Student: The target is the fungal adenosine 5'-monophosphoramidase HNT1, and the binder is a helical minibinder of 74 residues.

Target sequence: MSSRMASCIFCKIIKGDIPSFKLFENEKVFAFLDINPLSRGHSLVIPKFHGEKLHDIPDDSLNEILPVAKKIAQAVGAKDYNILQNNGAIAHQVVPHVHFHMIPKPNETEGLGVKWPMQETDMDKLKALFEDIKSKM

Starting binder: GEELKKLSLEEKKALIDEKFAGKIEEFVRTGDADLYFSIFIQEYRFVNAAANDIEETMKLLRHFYELFEEILDE

A model of the two together, with the target as the first chain:
Amino acid sequence: MSSRMASCIFCKIIKGDIPSFKLFENEKVFAFLDINPLSRGHSLVIPKFHGEKLHDIPDDSLNEILPVAKKIAQAVGAKDYNILQNNGAIAHQVVPHVHFHMIPKPNETEGLGVKWPMQETDMDKLKALFEDIKSKM
Amino acid sequence: GEELKKLSLEEKKALIDEKFAGKIEEFVRTGDADLYFSIFIQEYRFVNAAANDIEETMKLLRHFYELFEEILDE
């Protein structure tokens, strides 16, 4: 598999080499309809900067994503919805270019289905984890 | 259908290659937007019919996009 921007489907959509239903575009952000939606209005908001995972994207590009996703959710008329961004294959990332889903949740059956398999908490381990993370912030 | 769901993951991936590689190649040569959208509609139908669970769905979607990207590199 090539890691080049030239072979990235989302980069080609941004350039106009692959067609899309474009909803918004500025210097840093491109947004379009998902053509295999989980619900009516399922949209993608992506940085034009090509990066595979969230931490690869410049902050100034990330700063402009959520306002656009909000505008699209309002335009769709979505009352309940998810914002989802996946990093890595195990986390269900399919295309290796950062993309934020806006997925309307019109009822219990349409839209994003989530499992929430909570784990039991060991408070001593949790405190140790907290300290470790804080020391690296 | 149910017969498609019984295939192994590798057999399902091979069917994706068989069904879609030529169509993707044609899209790359022609730039035909209707063909592009048709490929994705057919891919949705295949994955929806073939996958037994979310993990298979994601593996088949990844395989399809990898195939697409490989052909785009040419």

Where does the binder sit?

Tutor: On a largely hydrophobic site made mostly of loops. Binder helices 2 and 3 cover the target's Ile18 and Pro19, and helix 3 continues over its Phe21, Ile35 and Asn36. Binder helix 4 runs from the target loop carrying His92 and Val94 to the target helix carrying Ser7, Ile9 and Lys12. All the structures and outcomes here are computed rather than measured, so real binding may differ.

Student: What's the verdict on F27Y, F40L and D73Y together?

Tutor: Neutral, by prediction, so the start remains the running best. Binder Phe27 lies against target Ile18 and Pro19, whereas Tyr27 hydrogen-bonds to the backbone of target Asp17 instead. The binder's Leu40 and Tyr73 keep their predecessors' contacts, and its Glu43 loses a hydrogen bond to target Asn36. The effects could be small or could cancel.

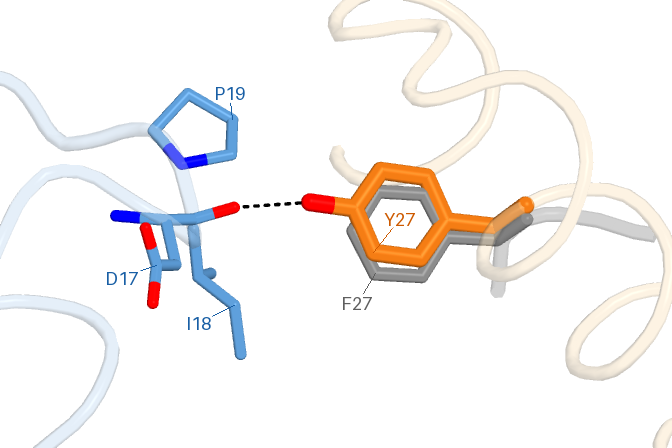
F27Y beside target Asp17, Ile18 and Pro19, with the old side chain gray, the new one orange and target residues blue. Throughout, dashed lines are the polar contacts of just the one model drawn; a bond that most other predictions lack is treated as absent in the text.

Student: Will Y44G let the binder engage the target more strongly?

Tutor: No, it is predicted to engage far less strongly. Tyr44, on binder helix 3, rests against target Asn36, and with glycine there the binder cannot be placed reliably. Glycine removes the ring and tends to loosen helices, either of which might hurt this design.

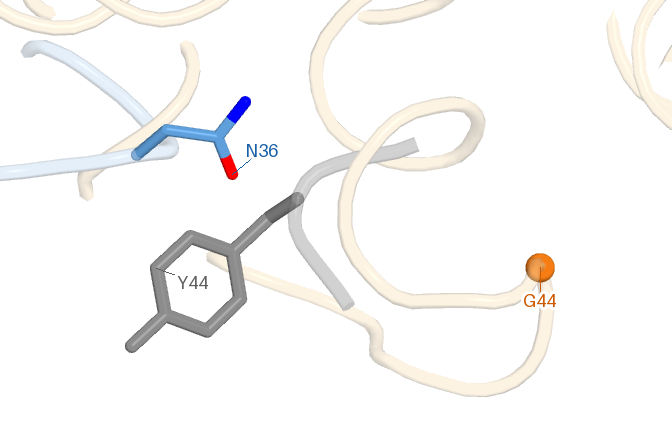
Y44G near target Asn36, with the variant laid onto the earlier design's pose.

Student: Can you tell me whether F40M improves or worsens binding?

Tutor: It greatly improves predicted binding, and this variant becomes the running best. Like the phenylalanine, binder Met40 sits against target Ile35 and makes a backbone hydrogen bond to target Asn36. Binder Glu43 loses its hydrogen bond to that asparagine, so the contacts don't explain the gain. Perhaps a slim, flexible side chain fits here more easily than a rigid ring.

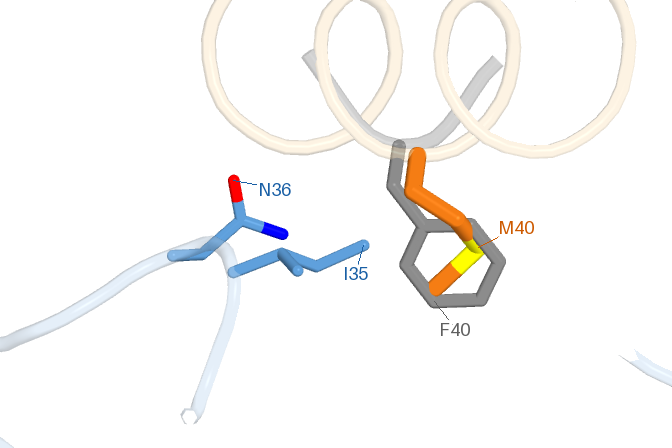
F40M beside target Ile35 and Asn36.

Student: Would ordering A33V, M58Q and Y65W give me a better binder than I have now?

Tutor: No, a far worse one is expected. Binder Tyr65 spans target Ile9, Val94 and Val95, while Trp65 keeps only Ile9. Binder Val33 still meets target Pro19, and binder Gln58 adds a hydrogen bond to target His92 and contact with Val94. The binder's Phe68 and Glu69 gain contacts, but its Phe27 loses target Ile18 and its Met40 loses the backbone hydrogen bond. That suggests a shifted fit, though no single change can be blamed.

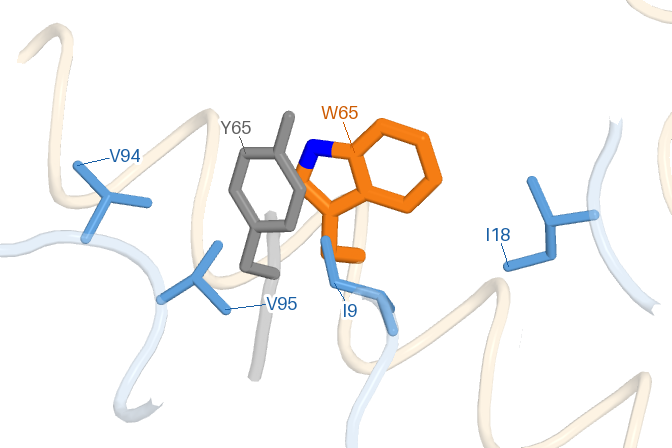
Y65W among target Ile9, Ile18, Val94 and Val95.

Student: Is F37L something I'd regret ordering, binding-wise?

Tutor: Probably; predicted binding gets worse. Phe37, on binder helix 3, reaches target Pro19, Phe21 and Ile35, while leucine reaches only Ile35. Both are hydrophobic, so it seems to take the breadth of a ring to bridge these separate stretches of the target.

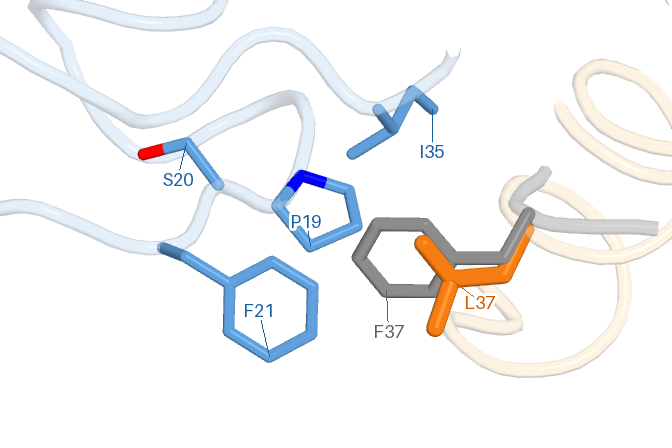
F37L with target Pro19, Ser20, Phe21 and Ile35.

Student: Verdict on Y36M?

Tutor: Strongly detrimental in the prediction. Binder Tyr36, also on helix 3, covers target Ile18 and Pro19, and the methionine variant has no dependable bound arrangement. Aromatic rings often stack well on proline, and a flexible chain may be a poor substitute for that flat face.

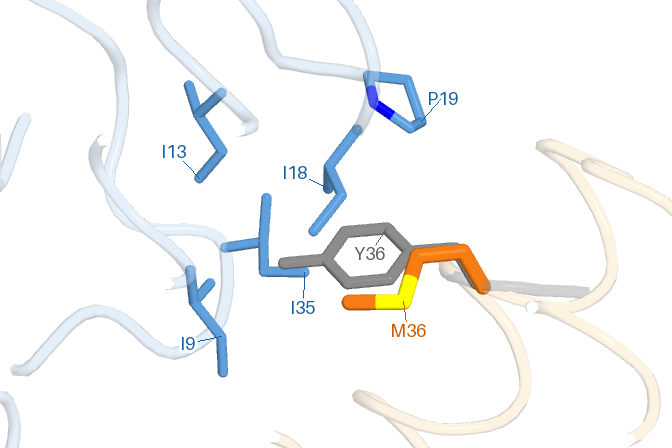
Y36M with target Ile9, Ile13, Ile18, Pro19 and Ile35.

Student: Will A33T make the binder hold the target more strongly?

Tutor: No, about as strongly, as modelled, so Ala33 stays. Alanine and threonine both touch target Pro19 from binder helix 3. There seems to be room for the larger side chain, but its hydroxyl finds no partner on the target.

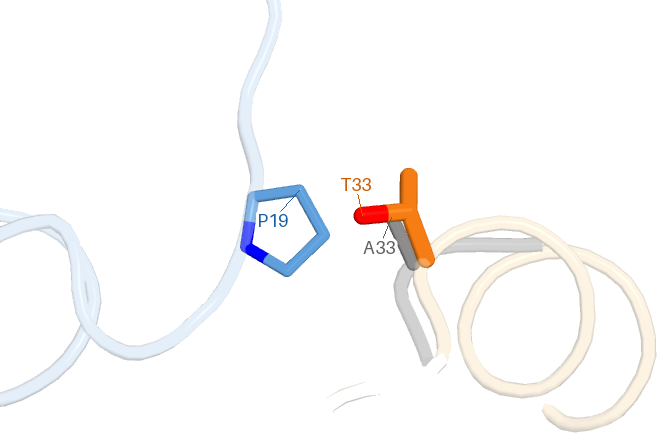
A33T beside target Pro19.

Student: Does Y36E improve or worsen binding?

Tutor: It worsens predicted binding severely. The binder again gives up the ring over target Ile18 and Pro19, and again its placement is uncertain. Burying a carboxylate on a hydrophobic patch is costly, but since uncharged methionine also fails, losing the tyrosine is the likelier common cause.

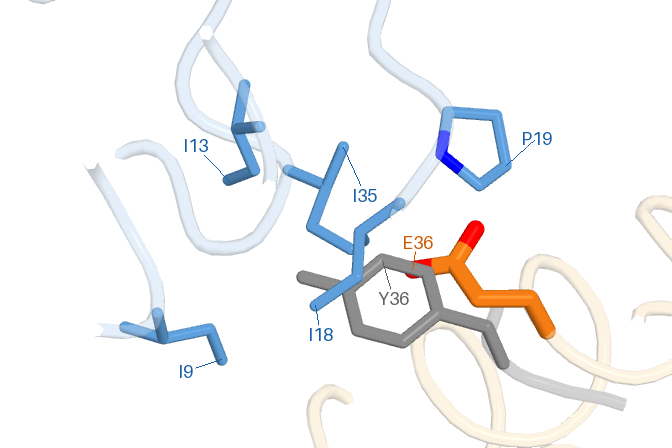
Y36E with target Ile9, Ile13, Ile18, Pro19 and Ile35.

Student: Would F27Y, L61M and R62H together give me a better binder?

Tutor: No, the prediction is a much worse one. Binder Tyr27 again trades contact with target Ile18 and Pro19 for a hydrogen bond to the Asp17 backbone. Binder Met61 stays on target Val94, as leucine does. Binder Arg62 touches target Ala89 and hydrogen-bonds to its backbone, whereas histidine makes both contacts with Val94. The changes aren't separated, but evidently new hydrogen bonds don't guarantee a better design.

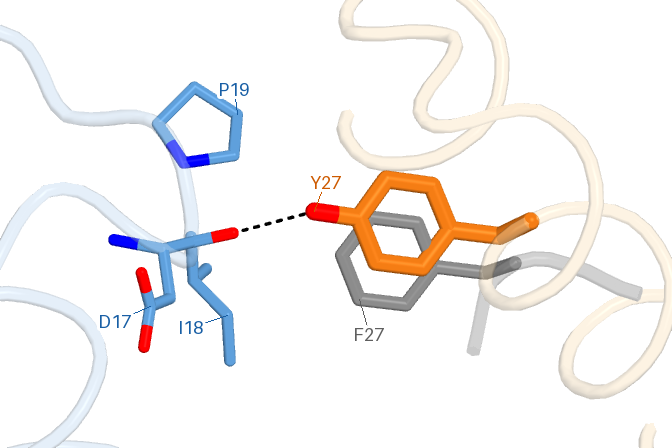
F27Y near target Asp17, Ile18 and Pro19.

Student: Would I regret ordering Y44G on the current running best?

Tutor: No, it greatly improves predicted binding and is carried forward with F40M. Binder Gly44 only grazes target Asn36, where the tyrosine rests against it, but binder Tyr36 gains target Ile35 and binder Phe37 gains target Ser20. Removing the ring may let helix 3 settle closer. The only difference from the earlier Y44G variant is methionine in place of phenylalanine at position 40, one helical turn away, so a neighbour can reverse the effect of a change.

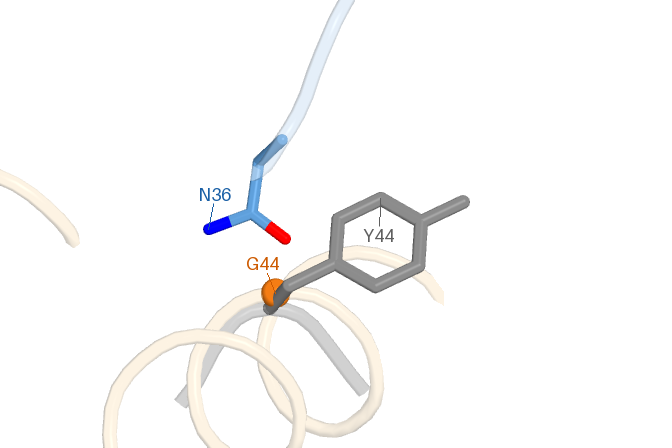
Y44G beside target Asn36.

Student: What's the verdict on F27I?

Tutor: Very detrimental, as computed. Phe27 reaches from binder helix 2 to target Ile18 and Pro19, while isoleucine makes no lasting contact, probably because it is too short. Binder Phe68 picks up target Ile18, and binder Asp73 loses a salt bridge with target Arg4.

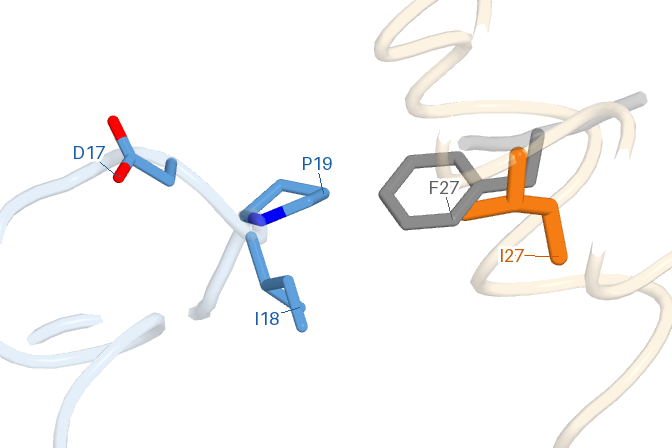
F27I near target Asp17, Ile18 and Pro19.

Student: Will F27W let the binder engage more strongly?

Tutor: No, less strongly, the prediction says. Binder Trp27 keeps target Ile18 and Pro19, which may be why it costs less than isoleucine. However, binder Arg62 loses its hydrogen bond to the target's Ala89 backbone, and binder Asp73 loses its salt bridge with target Arg4. The larger ring may nudge the whole binder out of position.

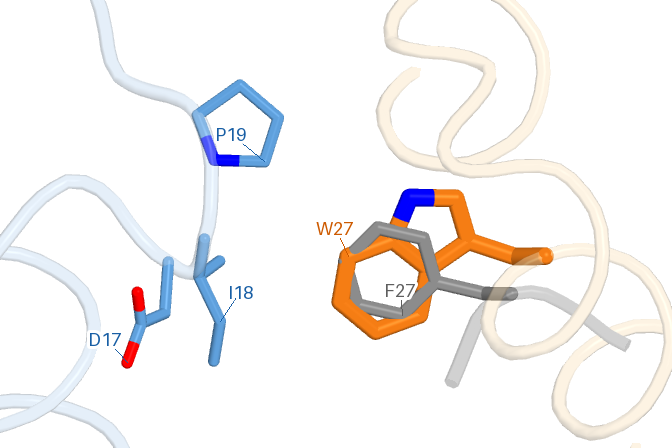
F27W near target Asp17, Ile18 and Pro19.

Student: Can you tell me whether E43M, L61K and D73A together improve or worsen binding?

Tutor: They improve predicted binding, and all three join the running best. Binder Met43 just brushes target Asn36, where the glutamate has no stable contact. Binder Lys61 lies on target Val94 as leucine does, presumably through the hydrocarbon part of its chain. Binder Ala73 gives up the salt bridge with target Arg4 and scarcely reaches Ser7.

Elsewhere, binder Arg62 gains a hydrogen bond to the target's Gln93 backbone, binder Leu72 gains target Ile9, and binder Glu69 loses target Ser7. The changes also make an acidic binder less negative, which might help, but none can be credited alone.

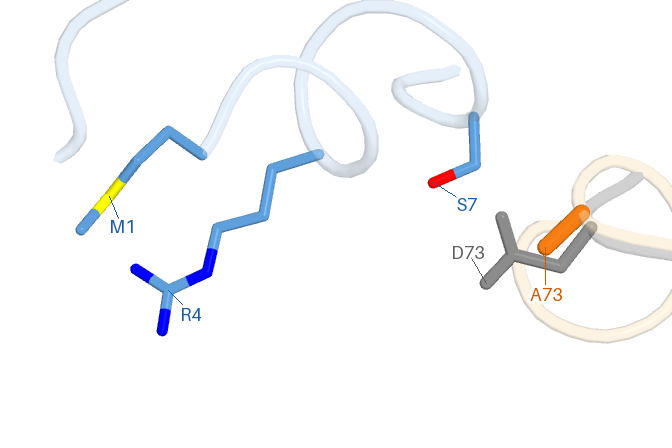
D73A with target Met1, Arg4 and Ser7.

Student: Would ordering M58T give me a better binder than I have now?

Tutor: No, an equivalent one is expected, so Met58 stays. On binder helix 4, threonine keeps the contact with target His92 and adds a hydrogen bond to it. Binder Ile54 also gains that histidine, and binder Arg62 gains target Val94. Against that, Arg62 loses its bond to the target's Ala89 backbone and binder Leu72 loses target Ile9. The gains and losses plausibly balance.

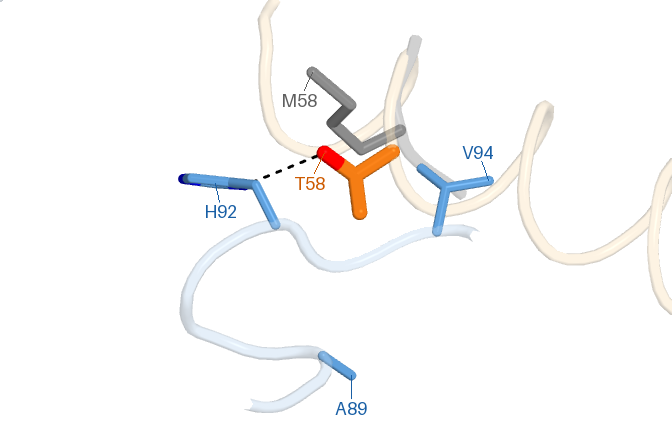
M58T with target Ala89, His92 and Val94.

Student: Is the combination of I41K, R45K and E74Q something I'd regret?

Tutor: Not really; predicted binding is about the same, and the running best stands. Binder position 41 only skims target Ile35 and Asn36 with either side chain, and binder positions 45 and 74 have no persistent contact before or after. These changes probably lie too far toward the margins to matter.

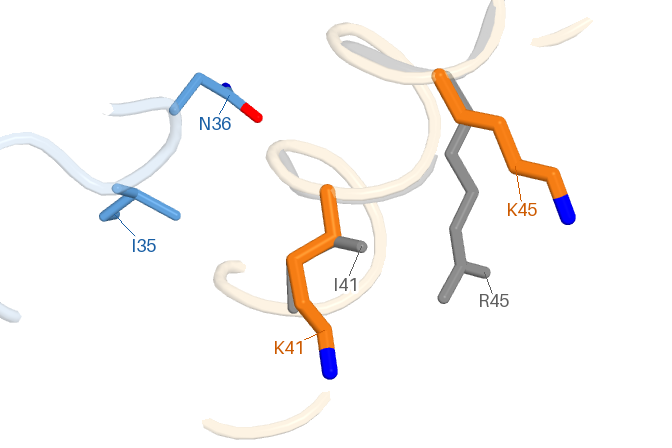
I41K and R45K near target Ile35 and Asn36.

Student: Verdict on E69Y?

Tutor: Detrimental, by prediction. Glu69, on binder helix 4, leans on target Ile9, while tyrosine spreads over target Ser7, Cys8, Ile9 and Pro96. The contacts don't account for the loss, and they show that touching more of the target need not help.

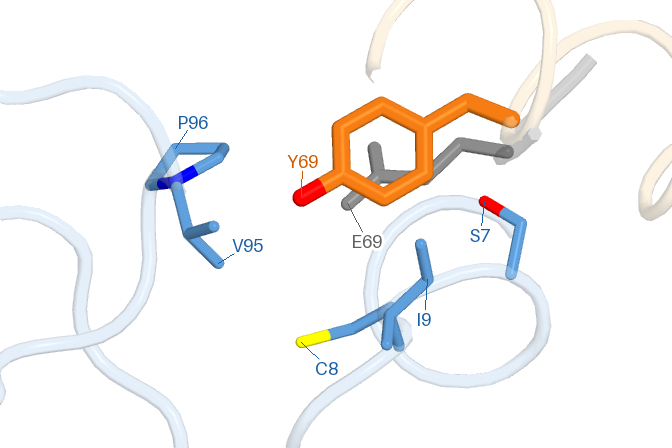
E69Y among target Ser7, Cys8, Ile9, Val95 and Pro96.

Student: Will E69D let the binder engage the target more strongly?

Tutor: No, modelled binding is weaker. Aspartate keeps the charge but is one methylene shorter, and it makes only glancing contact with target Ser7, Cys8 and Ile9. Binder Leu72 gains target Ile18 without making up the difference. Charge alone therefore seems insufficient, and glutamate's reach to target Ile9 may matter.

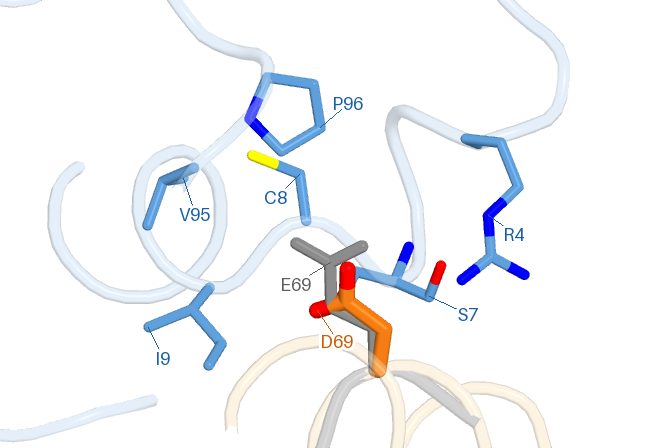
E69D with target Arg4, Ser7, Cys8, Ile9, Val95 and Pro96.

Student: Do F37Y, E69R and L72F together improve or worsen binding?

Tutor: Neither; the prediction looks neutral, and they aren't kept. Binder Tyr37 holds target Pro19, Phe21 and Ile35 and now meets Ser20 through a hydrogen bond to its backbone. Binder Arg69 keeps target Ile9 and hydrogen-bonds to Ser7. Binder Phe72 keeps target Lys12 but trades Ser7 and Ile9 for Ile18. This fits a preference for a ring at 37 and a long, flexible chain at 69, although the changes could be masking one another.

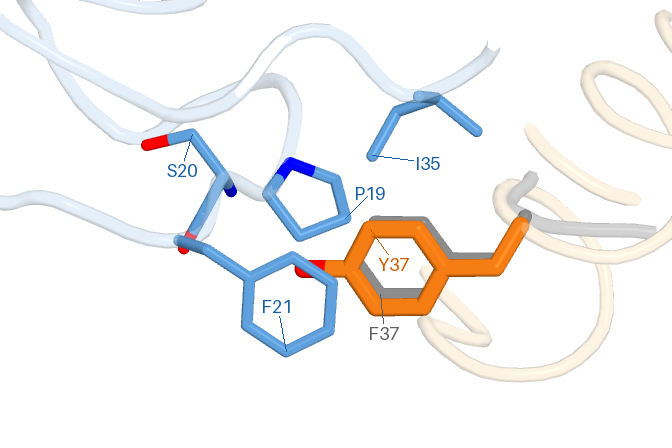
F37Y with target Pro19, Ser20, Phe21 and Ile35.

Student: Would ordering A21R give me a better binder?

Tutor: No, it is predicted to be equivalent, so Ala21 stays. Neither alanine nor arginine at this position on binder helix 2 makes a lasting contact with the target, which probably explains the indifference.

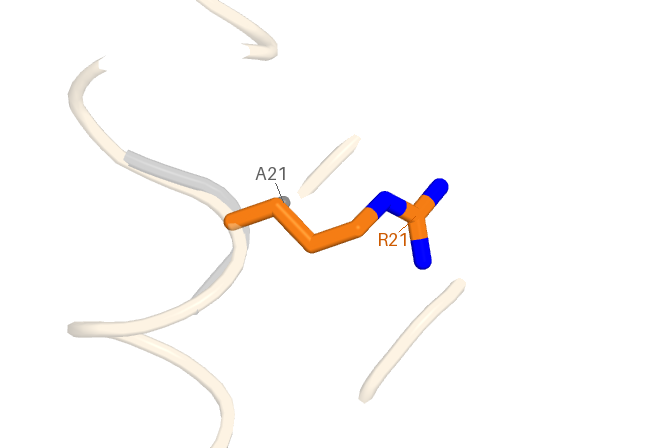
A21R on the binder, with no target residue close enough to be drawn.

Student: Which design comes out best overall?

Tutor: The one carrying F40M, E43M, Y44G, L61K and D73A. It is predicted to bind far better than the start, and its interface is modelled with confidence.

Final binder: GEELKKLSLEEKKALIDEKFAGKIEEFVRTGDADLYFSIMIQMGRFVNAAANDIEETMKLKRHFYELFEEILAE

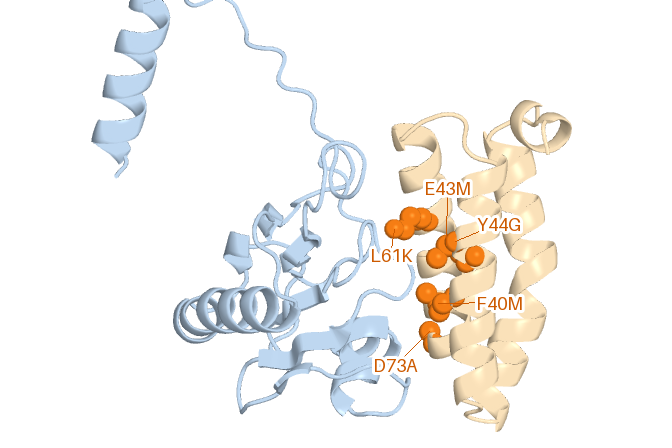
The whole final complex, with the target pale blue, the binder pale orange and the side chains that differ from the start as orange spheres.

Student: So what does this target want from a binder?

Tutor: The predictions favor an aromatic cluster, the binder's Phe27, Tyr36 and Phe37, over target Ile18, Pro19, Phe21 and Ile35. Phenylalanine does best among the single changes and original at 27, and tyrosine may be tolerated at 37. Beside target Ile35 and Asn36, they favor flexible methionine at binder position 40, with glycine at 44 once that methionine is present.

On helix 4, the favored design has binder Tyr65 bridging target Ile9, Val94 and Val95, while binder Phe68, Glu69 and Leu72 gather around the same isoleucine. Position 69 seems to want a long, flexible side chain. Binder Glu55 and Met58 meet target His92, binder Lys61 lies on target Val94, and binder Arg62 hydrogen-bonds to the target backbone at Ala89 and Gln93. Most of these helix 4 positions are never changed alone, so their needs are less certain.

The predictions argue against replacing the cluster's rings with non-aromatic side chains, against tryptophan at binder position 27, against aspartate or tyrosine at 69, and against pairing Gly44 with Phe40. They tolerate threonine at 33 or 58 and the changes tried at the margins, but favor keeping the aromatic cluster and its fit intact.